The starting design is a 125-residue nanobody (VHH) aimed at an RNA polymerase sigma-70 factor of the ECF subfamily from Streptomycetaceae; the target sequence used here may be one domain of that protein. Residues are numbered sequentially along each chain, not by an antibody scheme. All structures and binding effects described here are computed estimates, and none has been tested by experiment.

Target sequence: METSTTGDRIPAEAVQILEALLNSDEPVHRALLAQIPHLRVTGRCTCSCASIDFGLDRSLVPAAAPSGNPVAEATVVDADGEPVGGVLVFAYDGYLSNLEVYAWGDDQISHLPSPDRLH

Starting design: QVQLQESGGGLVQPGGSLRLSCAASGFTSDNYAMGWFRQAPGKEREFVAASAFNSPLPNYADSVKGRFTISTDNAKNTVYLQMNSLNSGDTAVYYCAAQPFRRSVLRKVDSYAYWGQGTQVTVSS

This is the structural model for those sequences.
């Protein structure tokens, strides 16, 4: 059984990634950080990739100012420090929408990377 | 309805340059990846370049690294492939592809749900 399903709070690993990538002085990032406690899983792909769709009750927390997408990103590295993929954070209408995890090599990234692997 | 339309192909001399464009429409969100693939006569369709949306870290096939550059214009929902230092091995039909879903490996043909009709690039002396 998945550790999370549609409607569940987002996994701790996703929280860690979002907090690491949105930890900046930019006002947009600060506003998006405040949304994290309100996020729920609204979907996952049917593939084995680690990407997650988010939802939240928009009446509970203010929108961030308009910004382009992705609102944050990082390179995923392997144990040797070599880039193997990336993570992208998306927001729509000023609200966190999804965390995309993609791969460049032959292997999918099927589990959310620890923040130590994000450069 | 997602639609991809390539343009910019043509005949070019060895060492020359071309810029391909792919206009995308019909997406309901902007979280997608765009890729360029090519197919020479008698060969399998092969990866050329891809970019995750607005990512500064595009990826290239080894055979085109340093010569080709993928870029995007978000306002026009258009991806470009700048091809420099062309040689006869670059002769092929070039296809734009998109995966508007979060899917797997960005270098694989099977990861892409939507395809353009292709544009011919011919490098001849």
């Amino acid at each position: 059984m998945e550790t999370s399903t549609t409607g569940d709070r987002i996994p701790a690993e996703a929280v860690q990634i979002l907090e690491a990538l949105l930890n900046s002085d930019e006002p947009v990032h600060r506003a998006l950080l405040a949304q994290i406690p309100h996020l729920r899983v609204t979907g996952r792909c049917t593939c084995s990739c680690a990407s997650i769709d988010f939802g939240l009750d928009r009446s509970l927390v203010p929108a961030a100012a308009p910004s382009g997408n992705p609102v944050a990103e990082a390179t995923v590295v392997d144990a040797d420090g070599e880039p193997v993929g990336g993570v992208l954070v998306f927001a729509y209408d000023g609200y966190l929408s999804n965390l995309e995890v993609y791969a460049w090599g032959d292997d999918q990234i099927s589990h959310l990377p620890s923040p130590d692997r994000l450069h | 309805q997602v639609q991809l339309q390539e343009s910019g192909g043509g005949l070019v001399q060895p060492g020359g340059s071309l810029r391909l464009s792919c206009a995308a429409s019909g997406f309901t969100s902007d979280n997608y990846a765009m890729g360029w693939f090519r197919q020479a006569p008698g060969k399998e369709r092969e990866f050329v370049a891809a970019s995750a949306f607005n990512s500064p870290l595009p990826n290239y096939a080894d055979s085109v690294k340093g010569r080709f550059t993928i870029s995007t214009d978000n306002a026009k929902n258009t991806v470009y492939l700048q091809m420099n230092s062309l040689n006869s091995g670059d002769t092929a039909v070039y296809y734009c592809a998109a995966q508007p879903f979060r899917r797997s490996v960005l270098r694989k043909v099977d990861s892409y749900a939507y395809w353009g009709q292709g544009t011919q690039v011919t490098v001849s002396s």

The starting design has no reliable modeled placement on the target. Its loops can be described by sequence, but no contact can be assigned to any of their residues. This design is the first baseline.

The first candidate carries S29W in CDR1 with S55I and N59Y in CDR2. Two small serines and a polar asparagine give way to larger, mostly hydrophobic side chains, and none of the original residues has an assignable contact. The candidate is a poorer predicted binder than the baseline, which stays as it is. The variant has no dependable placement either, so contacts cannot explain the result.

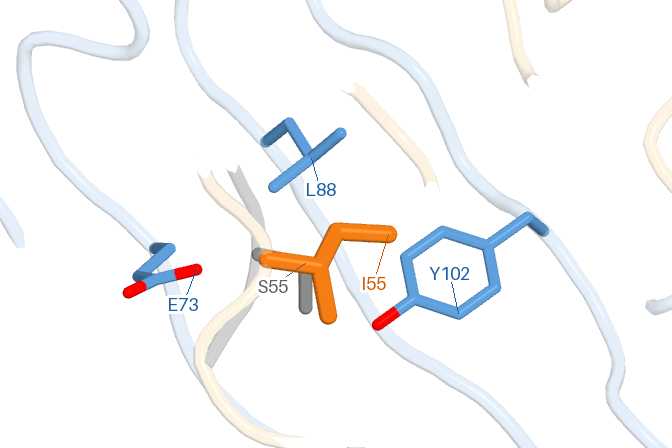
Close-up of S55I, with the old side chain in gray, the new one in orange and target residues Glu73, Leu88 and Tyr102 in blue. In every panel, a dashed line is a polar contact in that particular model; the text goes by what most predictions agree on, which may be fewer bonds.

The next candidate combines D30G in CDR1 with R103S in CDR3. Together they remove one negative and one positive charge from the binder, again at positions with no known contacts. Predicted binding is essentially unchanged, and the baseline is kept. Without a trustworthy pose, it remains open whether the two mutations are each neutral or offset one another.

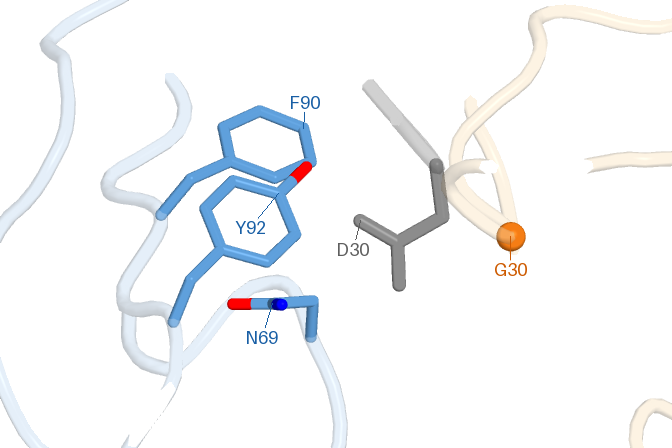
Close-up of D30G, with target residues Asn69, Phe90 and Tyr92.

Two CDR3 mutations follow: R103L, which swaps a charged side chain for a greasy one, and L106F, which swaps an aliphatic side chain for an aromatic one. Neither original residue has an assignable contact. The pair is predicted to weaken binding relative to the baseline, so it is not carried forward. The model offers no interface from which to draw a reason.

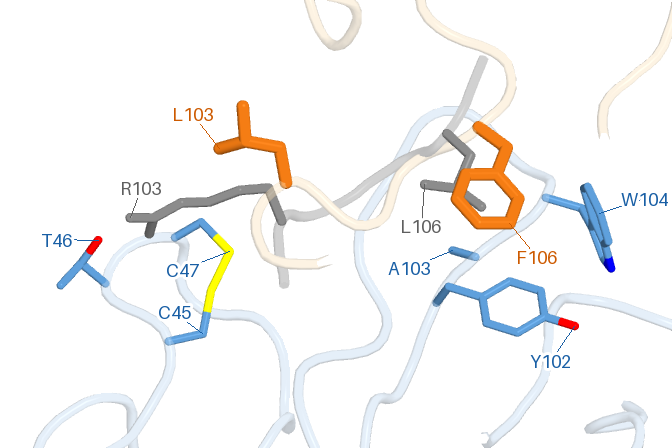
Close-up of R103L and L106F, with target residues Cys45, Thr46, Cys47, Tyr102, Ala103 and Trp104.

S29D in CDR1 is then paired with S104I in CDR3, adding a negative charge at one loop and a branched hydrophobic side chain at the other. The contacts of both serines are still unknown. This candidate is computed to be unfavorable, and the baseline remains in place. The loss cannot be divided between the two mutations, and no contacts are available to account for it.

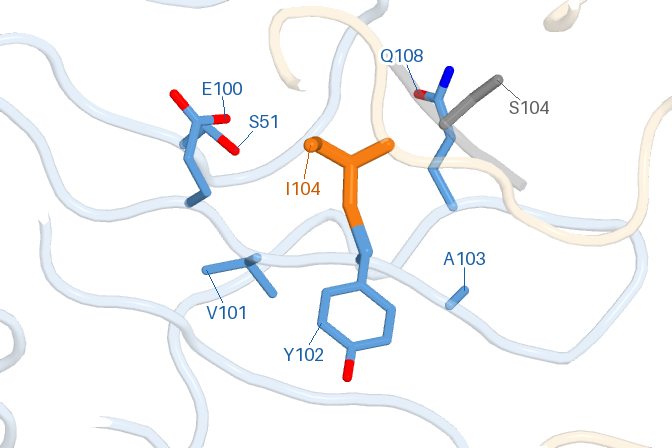
Close-up of S104I, with target residues Ser51, Glu100, Val101, Tyr102, Ala103 and Gln108.

A single mutation comes next: P56R in CDR2, where the proline has no assignable contact. It is predicted to strengthen binding by a large margin and becomes the new baseline. The complex now has a confident placement, in which the backbone of Arg56 hydrogen-bonds to target Glu73, a strand residue. A likely reason is that removing proline frees the loop's backbone to make this bond; the contact does not involve the arginine side chain.

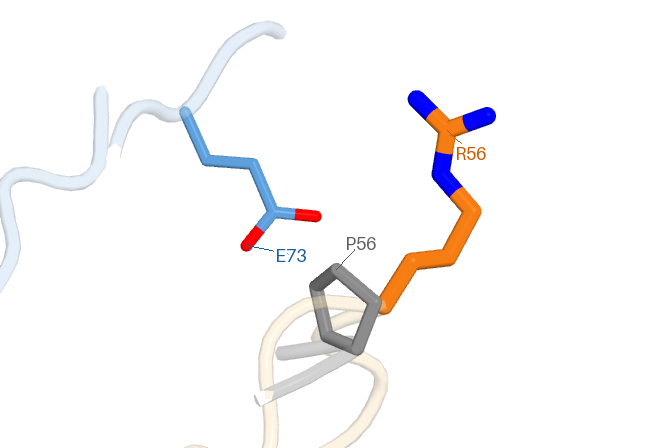
Close-up of P56R, with target residue Glu73.

With a pose available, the original contacts can now be read. In the candidate with A52L and N59K, both in CDR2, binder Ala52 begins packed against target Leu88 and binder Asn59 against target Trp104. The double mutant is a far poorer predicted binder, and the baseline stands. The confident placement is lost, along with both contacts. Leucine's extra bulk at position 52 may be hard to fit, but the model cannot separate its effect from that of the new lysine.

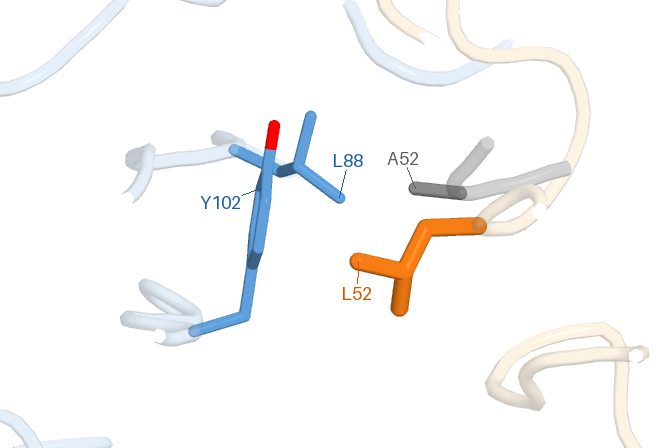
Close-up of A52L, with target residues Leu88 and Tyr102.

A50P and N54P bring two prolines into CDR2. In the baseline, binder Ala50 packs against target Trp104, while the side chain of binder Asn54 hydrogen-bonds to the backbone of target Asn69, in a loop. Together the prolines are computed to be strongly unfavorable, and they are dropped. No dependable pose survives. Proline's side chain cannot form the hydrogen bond that asparagine makes, which probably contributes, although A50P may matter as much.

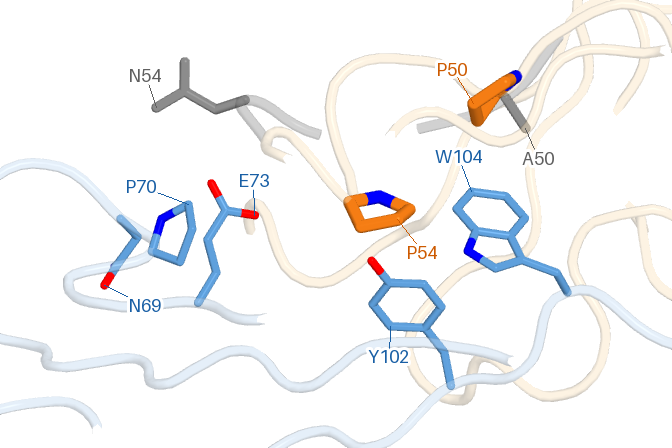
Close-up of N54P and A50P, with the variant laid onto the earlier design's pose and target residues Asn69, Pro70, Glu73, Tyr102 and Trp104.

In CDR3, V105P is tried alone. Binder Val105 packs against Asp106 and Gln108 in a target loop. The mutation is predicted to strengthen binding and is carried forward. Pro105 now rests on target Gly105 and Asp106. Elsewhere, binder Asp30 gains packing on target Phe90, Asn31 a hydrogen bond to Asn98, and Arg102 packing on Cys49, while binder Ser104 loses its contact with Cys49 and a backbone-to-backbone hydrogen bond with Ala103. Proline's rigidity may help hold the loop in a suitable shape.

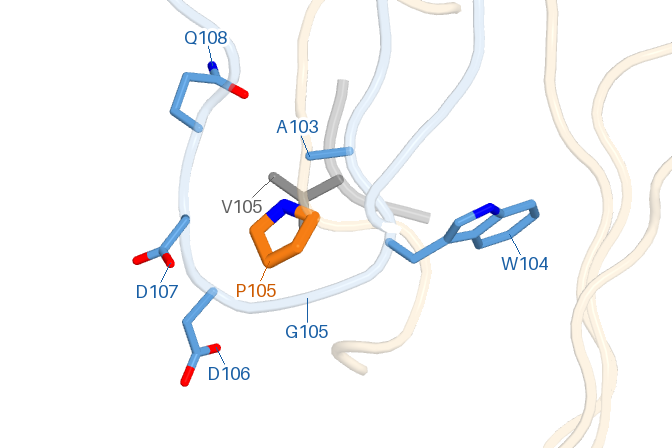
Close-up of V105P, with target residues Ala103, Trp104, Gly105, Asp106, Asp107 and Gln108.

S29D returns, this time with S104G. Binder Ser29 only grazes target Tyr92, whereas binder Ser104 packs against target Ala103 and hydrogen-bonds to its backbone through the side chain. The pair is a better predicted binder than the baseline and replaces it. Asp29 now packs against Tyr92, and Gly104 makes only slight contact with target Gln108. Binder Asp30 also reaches Asn69 and Pro105 reaches Asp107, though Ala50 loses Trp104. The longer side chain at position 29 plausibly explains its added contact, but the overall gain belongs to the pair.

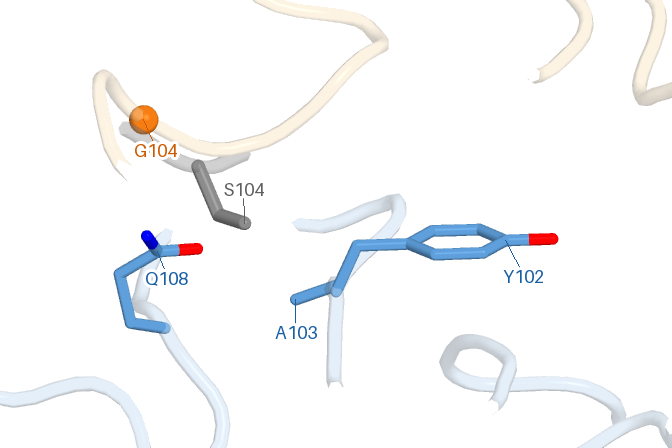
Close-up of S104G, with target residues Tyr102, Ala103 and Gln108.

The next candidate joins P58V in CDR2 to P105I and L106V in CDR3. Binder Pro58 lightly brushes target Trp104; Pro105 packs against Gly105, Asp106 and Asp107; and Leu106 packs against Tyr102 and Trp104 while sharing a backbone-to-backbone hydrogen bond with Ala103. The trio is predicted to weaken binding severely, so the baseline is retained. Ile105 shifts to Asp107 and Gln108, and Val106 keeps the backbone bond and Trp104 but loses Tyr102. Binder Arg107 gains a hydrogen bond to the backbone of Trp104, yet Arg102 gives up its packing on Cys45, Cys49 and Ser51. Valine's shorter side chain may account for the missing Tyr102 contact, but not necessarily for the whole decline.

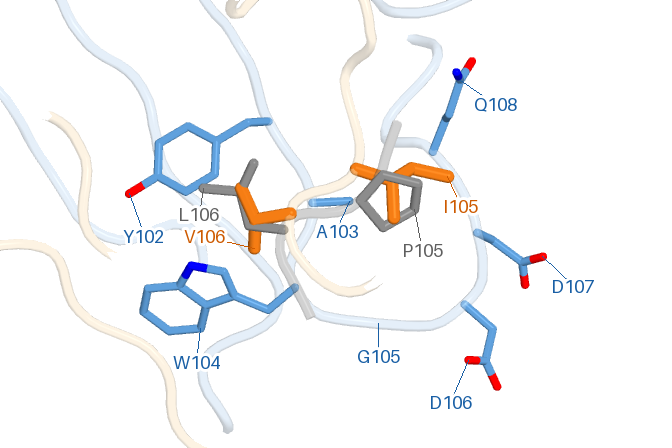
Close-up of P105I and L106V, with target residues Tyr102, Ala103, Trp104, Gly105, Asp106, Asp107 and Gln108.

D30T, N59D and P105D touch all three binding loops. Binder Asp30 packs against target Asn69 and Phe90 and hydrogen-bonds to Tyr92 through its backbone; Asn59 packs against Trp104; Pro105 sits on Gly105, Asp106 and Asp107. The combination is a far poorer predicted binder and is not kept. Its confident placement disappears. P105D would set a negative charge beside two target aspartates, so repulsion is a reasonable partial explanation, though the other two mutations cannot be excluded.

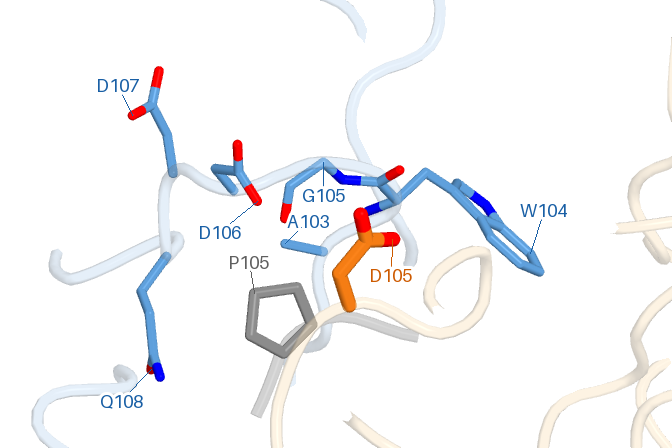
Close-up of P105D, with target residues Ala103, Trp104, Gly105, Asp106, Asp107 and Gln108.

N54M, R102Q and K108R are tested together. Binder Asn54 still hydrogen-bonds to the backbone of target Asn69. Binder Arg102 packs against Cys45, Cys49 and Ser51 and forms salt bridges with Asp53 and Glu100, and Lys108 lightly touches Gly105 and Asp106. This candidate is computed to be highly unfavorable, leaving the baseline unchanged. Met54 packs on Asn69 without the hydrogen bond, Gln102 merely skims Glu100, Val101 and Tyr102, and Arg108 behaves much like the lysine. Binder Ala52 gains Tyr102, but Asp29 loses Tyr92 and Asp30 loses Asn69 and Phe90. Uncharged glutamine cannot replace arginine's salt bridges, a probable part of the loss.

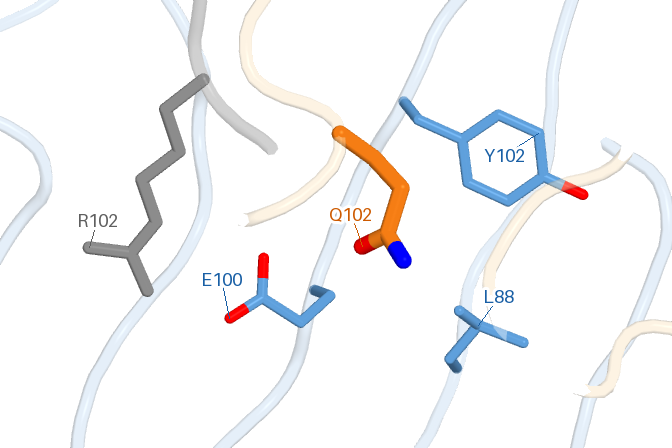
Close-up of R102Q, with the old binder laid onto the new pose and target residues Leu88, Glu100 and Tyr102.

Arg102 changes again in the pairing of S51G, in CDR2, with R102N. Binder Ser51 has only a marginal contact with target Trp104, while Arg102 has the packing and salt bridges just described. The pair is predicted to weaken binding, and the baseline holds. Gly51 still barely meets Trp104, and Asn102 packs against Cys45 and Cys47. Binder Asn31 gains packing and a hydrogen bond with Glu100 but loses its hydrogen bond to Tyr92; Asp30 trades its backbone hydrogen bond to Tyr92 for a side-chain one and leaves Phe90. As with glutamine, the missing positive charge is a likely contributor.

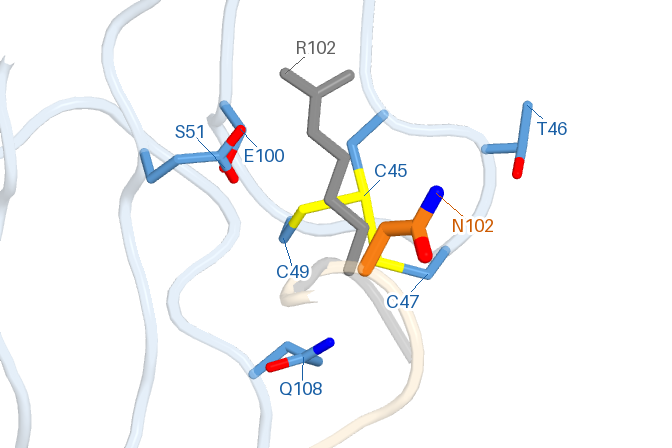
Close-up of R102N, with target residues Cys45, Thr46, Cys47, Cys49, Ser51, Glu100 and Gln108.

A52P and P58T in CDR2 are combined with F101L in CDR3. Binder Ala52 packs against target Leu88, Pro58 lightly touches Trp104, and Phe101 packs against Leu88, Phe90 and Glu100. The triple mutant is a better predicted binder and becomes the baseline. Pro52 covers Tyr102 as well as Leu88, Thr58 changes little, and Leu101 keeps Phe90 and Glu100 but leaves Leu88. Binder Arg102 adds packing on Glu100 and a backbone hydrogen bond to Gln108, which Pro105 also now touches. Proline's larger nonpolar surface may help at position 52, but the gain cannot be assigned to one mutation.

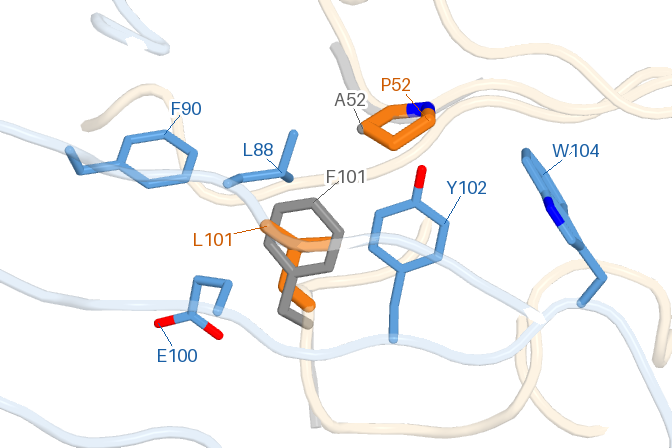
Close-up of F101L and A52P, with target residues Leu88, Phe90, Glu100, Tyr102 and Trp104.

D29E and D30N in CDR1 accompany L57P in CDR2. Binder Asp29 packs against target Tyr92; Asp30 packs against Asn69 and Phe90, with a side-chain hydrogen bond to Asn69 and a backbone one to Tyr92; Leu57 packs against Glu73 and Ala74. The combination is computed to be unfavorable and is not carried forward. Glu29 and Asn30 make no steady contact, and Pro57 moves to Tyr102 and Trp104. Binder Pro52 gains Trp104 and Phe53 gains Asn69 and Pro70, but Asn31 loses hydrogen bonds to Tyr92 and Asn98, and Asn54 loses its bond to the Asn69 backbone. The lost polar contacts probably outweigh the new packing, though no single mutation can be blamed.

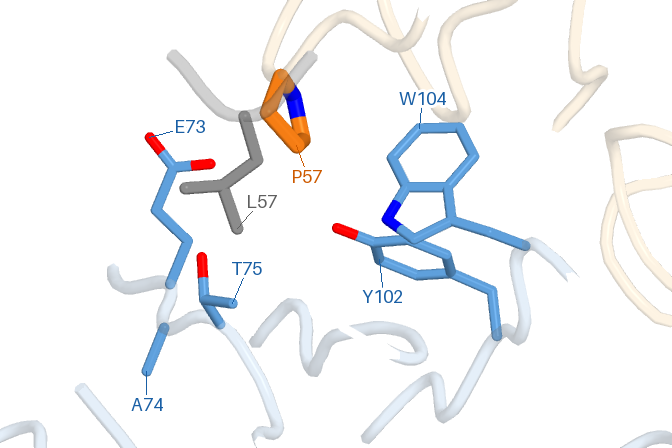
Close-up of L57P, with target residues Glu73, Ala74, Thr75, Tyr102 and Trp104.

The best design overall is therefore the A52P, P58T and F101L candidate, which also carries P56R, V105P, S29D and S104G. It is a far better predicted binder than the starting design, and its modeled placement is confident.

Final design: QVQLQESGGGLVQPGGSLRLSCAASGFTDDNYAMGWFRQAPGKEREFVAASPFNSRLTNYADSVKGRFTISTDNAKNTVYLQMNSLNSGDTAVYYCAAQPLRRGPLRKVDSYAYWGQGTQVTVSS

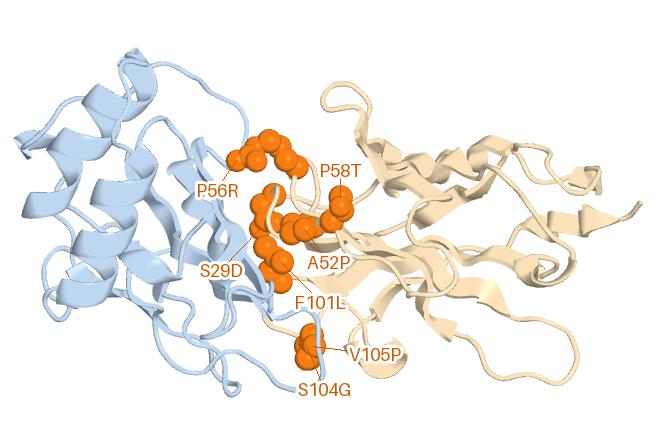
The whole final complex, with the target in pale blue, the binder in pale orange and the side chains that differ from the start shown as orange spheres.

The predictions favor a binder that engages this target with all three loops. In CDR3, position 102 calls for a long, positively charged side chain: arginine pairs with target Asp53 and Glu100, and both neutral replacements appear in weaker candidates. Proline is the best-supported choice at 105, having improved on valine by itself; isoleucine and aspartate there occur only in poor combinations. Leucine at 106 suits Tyr102 and Trp104, while a small residue at 104 is compatible with the best design.

In CDR2, a non-proline residue at 56 has the clearest support, since P56R alone brings a large predicted gain through a backbone contact with Glu73. Asparagine at 54 supplies a polar link to the Asn69 backbone, and leucine at 57 packs beside Glu73 and Ala74. Compact nonpolar residues fit position 52, and asparagine at 59 rests on Trp104. In CDR1, aspartates at 29 and 30 and asparagine at 31 serve the Asn69, Phe90, Tyr92 and Asn98 region.

The predictions advise against removing the charge at 102, placing a negative charge at 105, or putting proline at 50, 54 or 57, even though proline suits 52 and 105. Apart from P56R and V105P, these preferences rest on mutations tested in combination, so they are guides rather than isolated effects.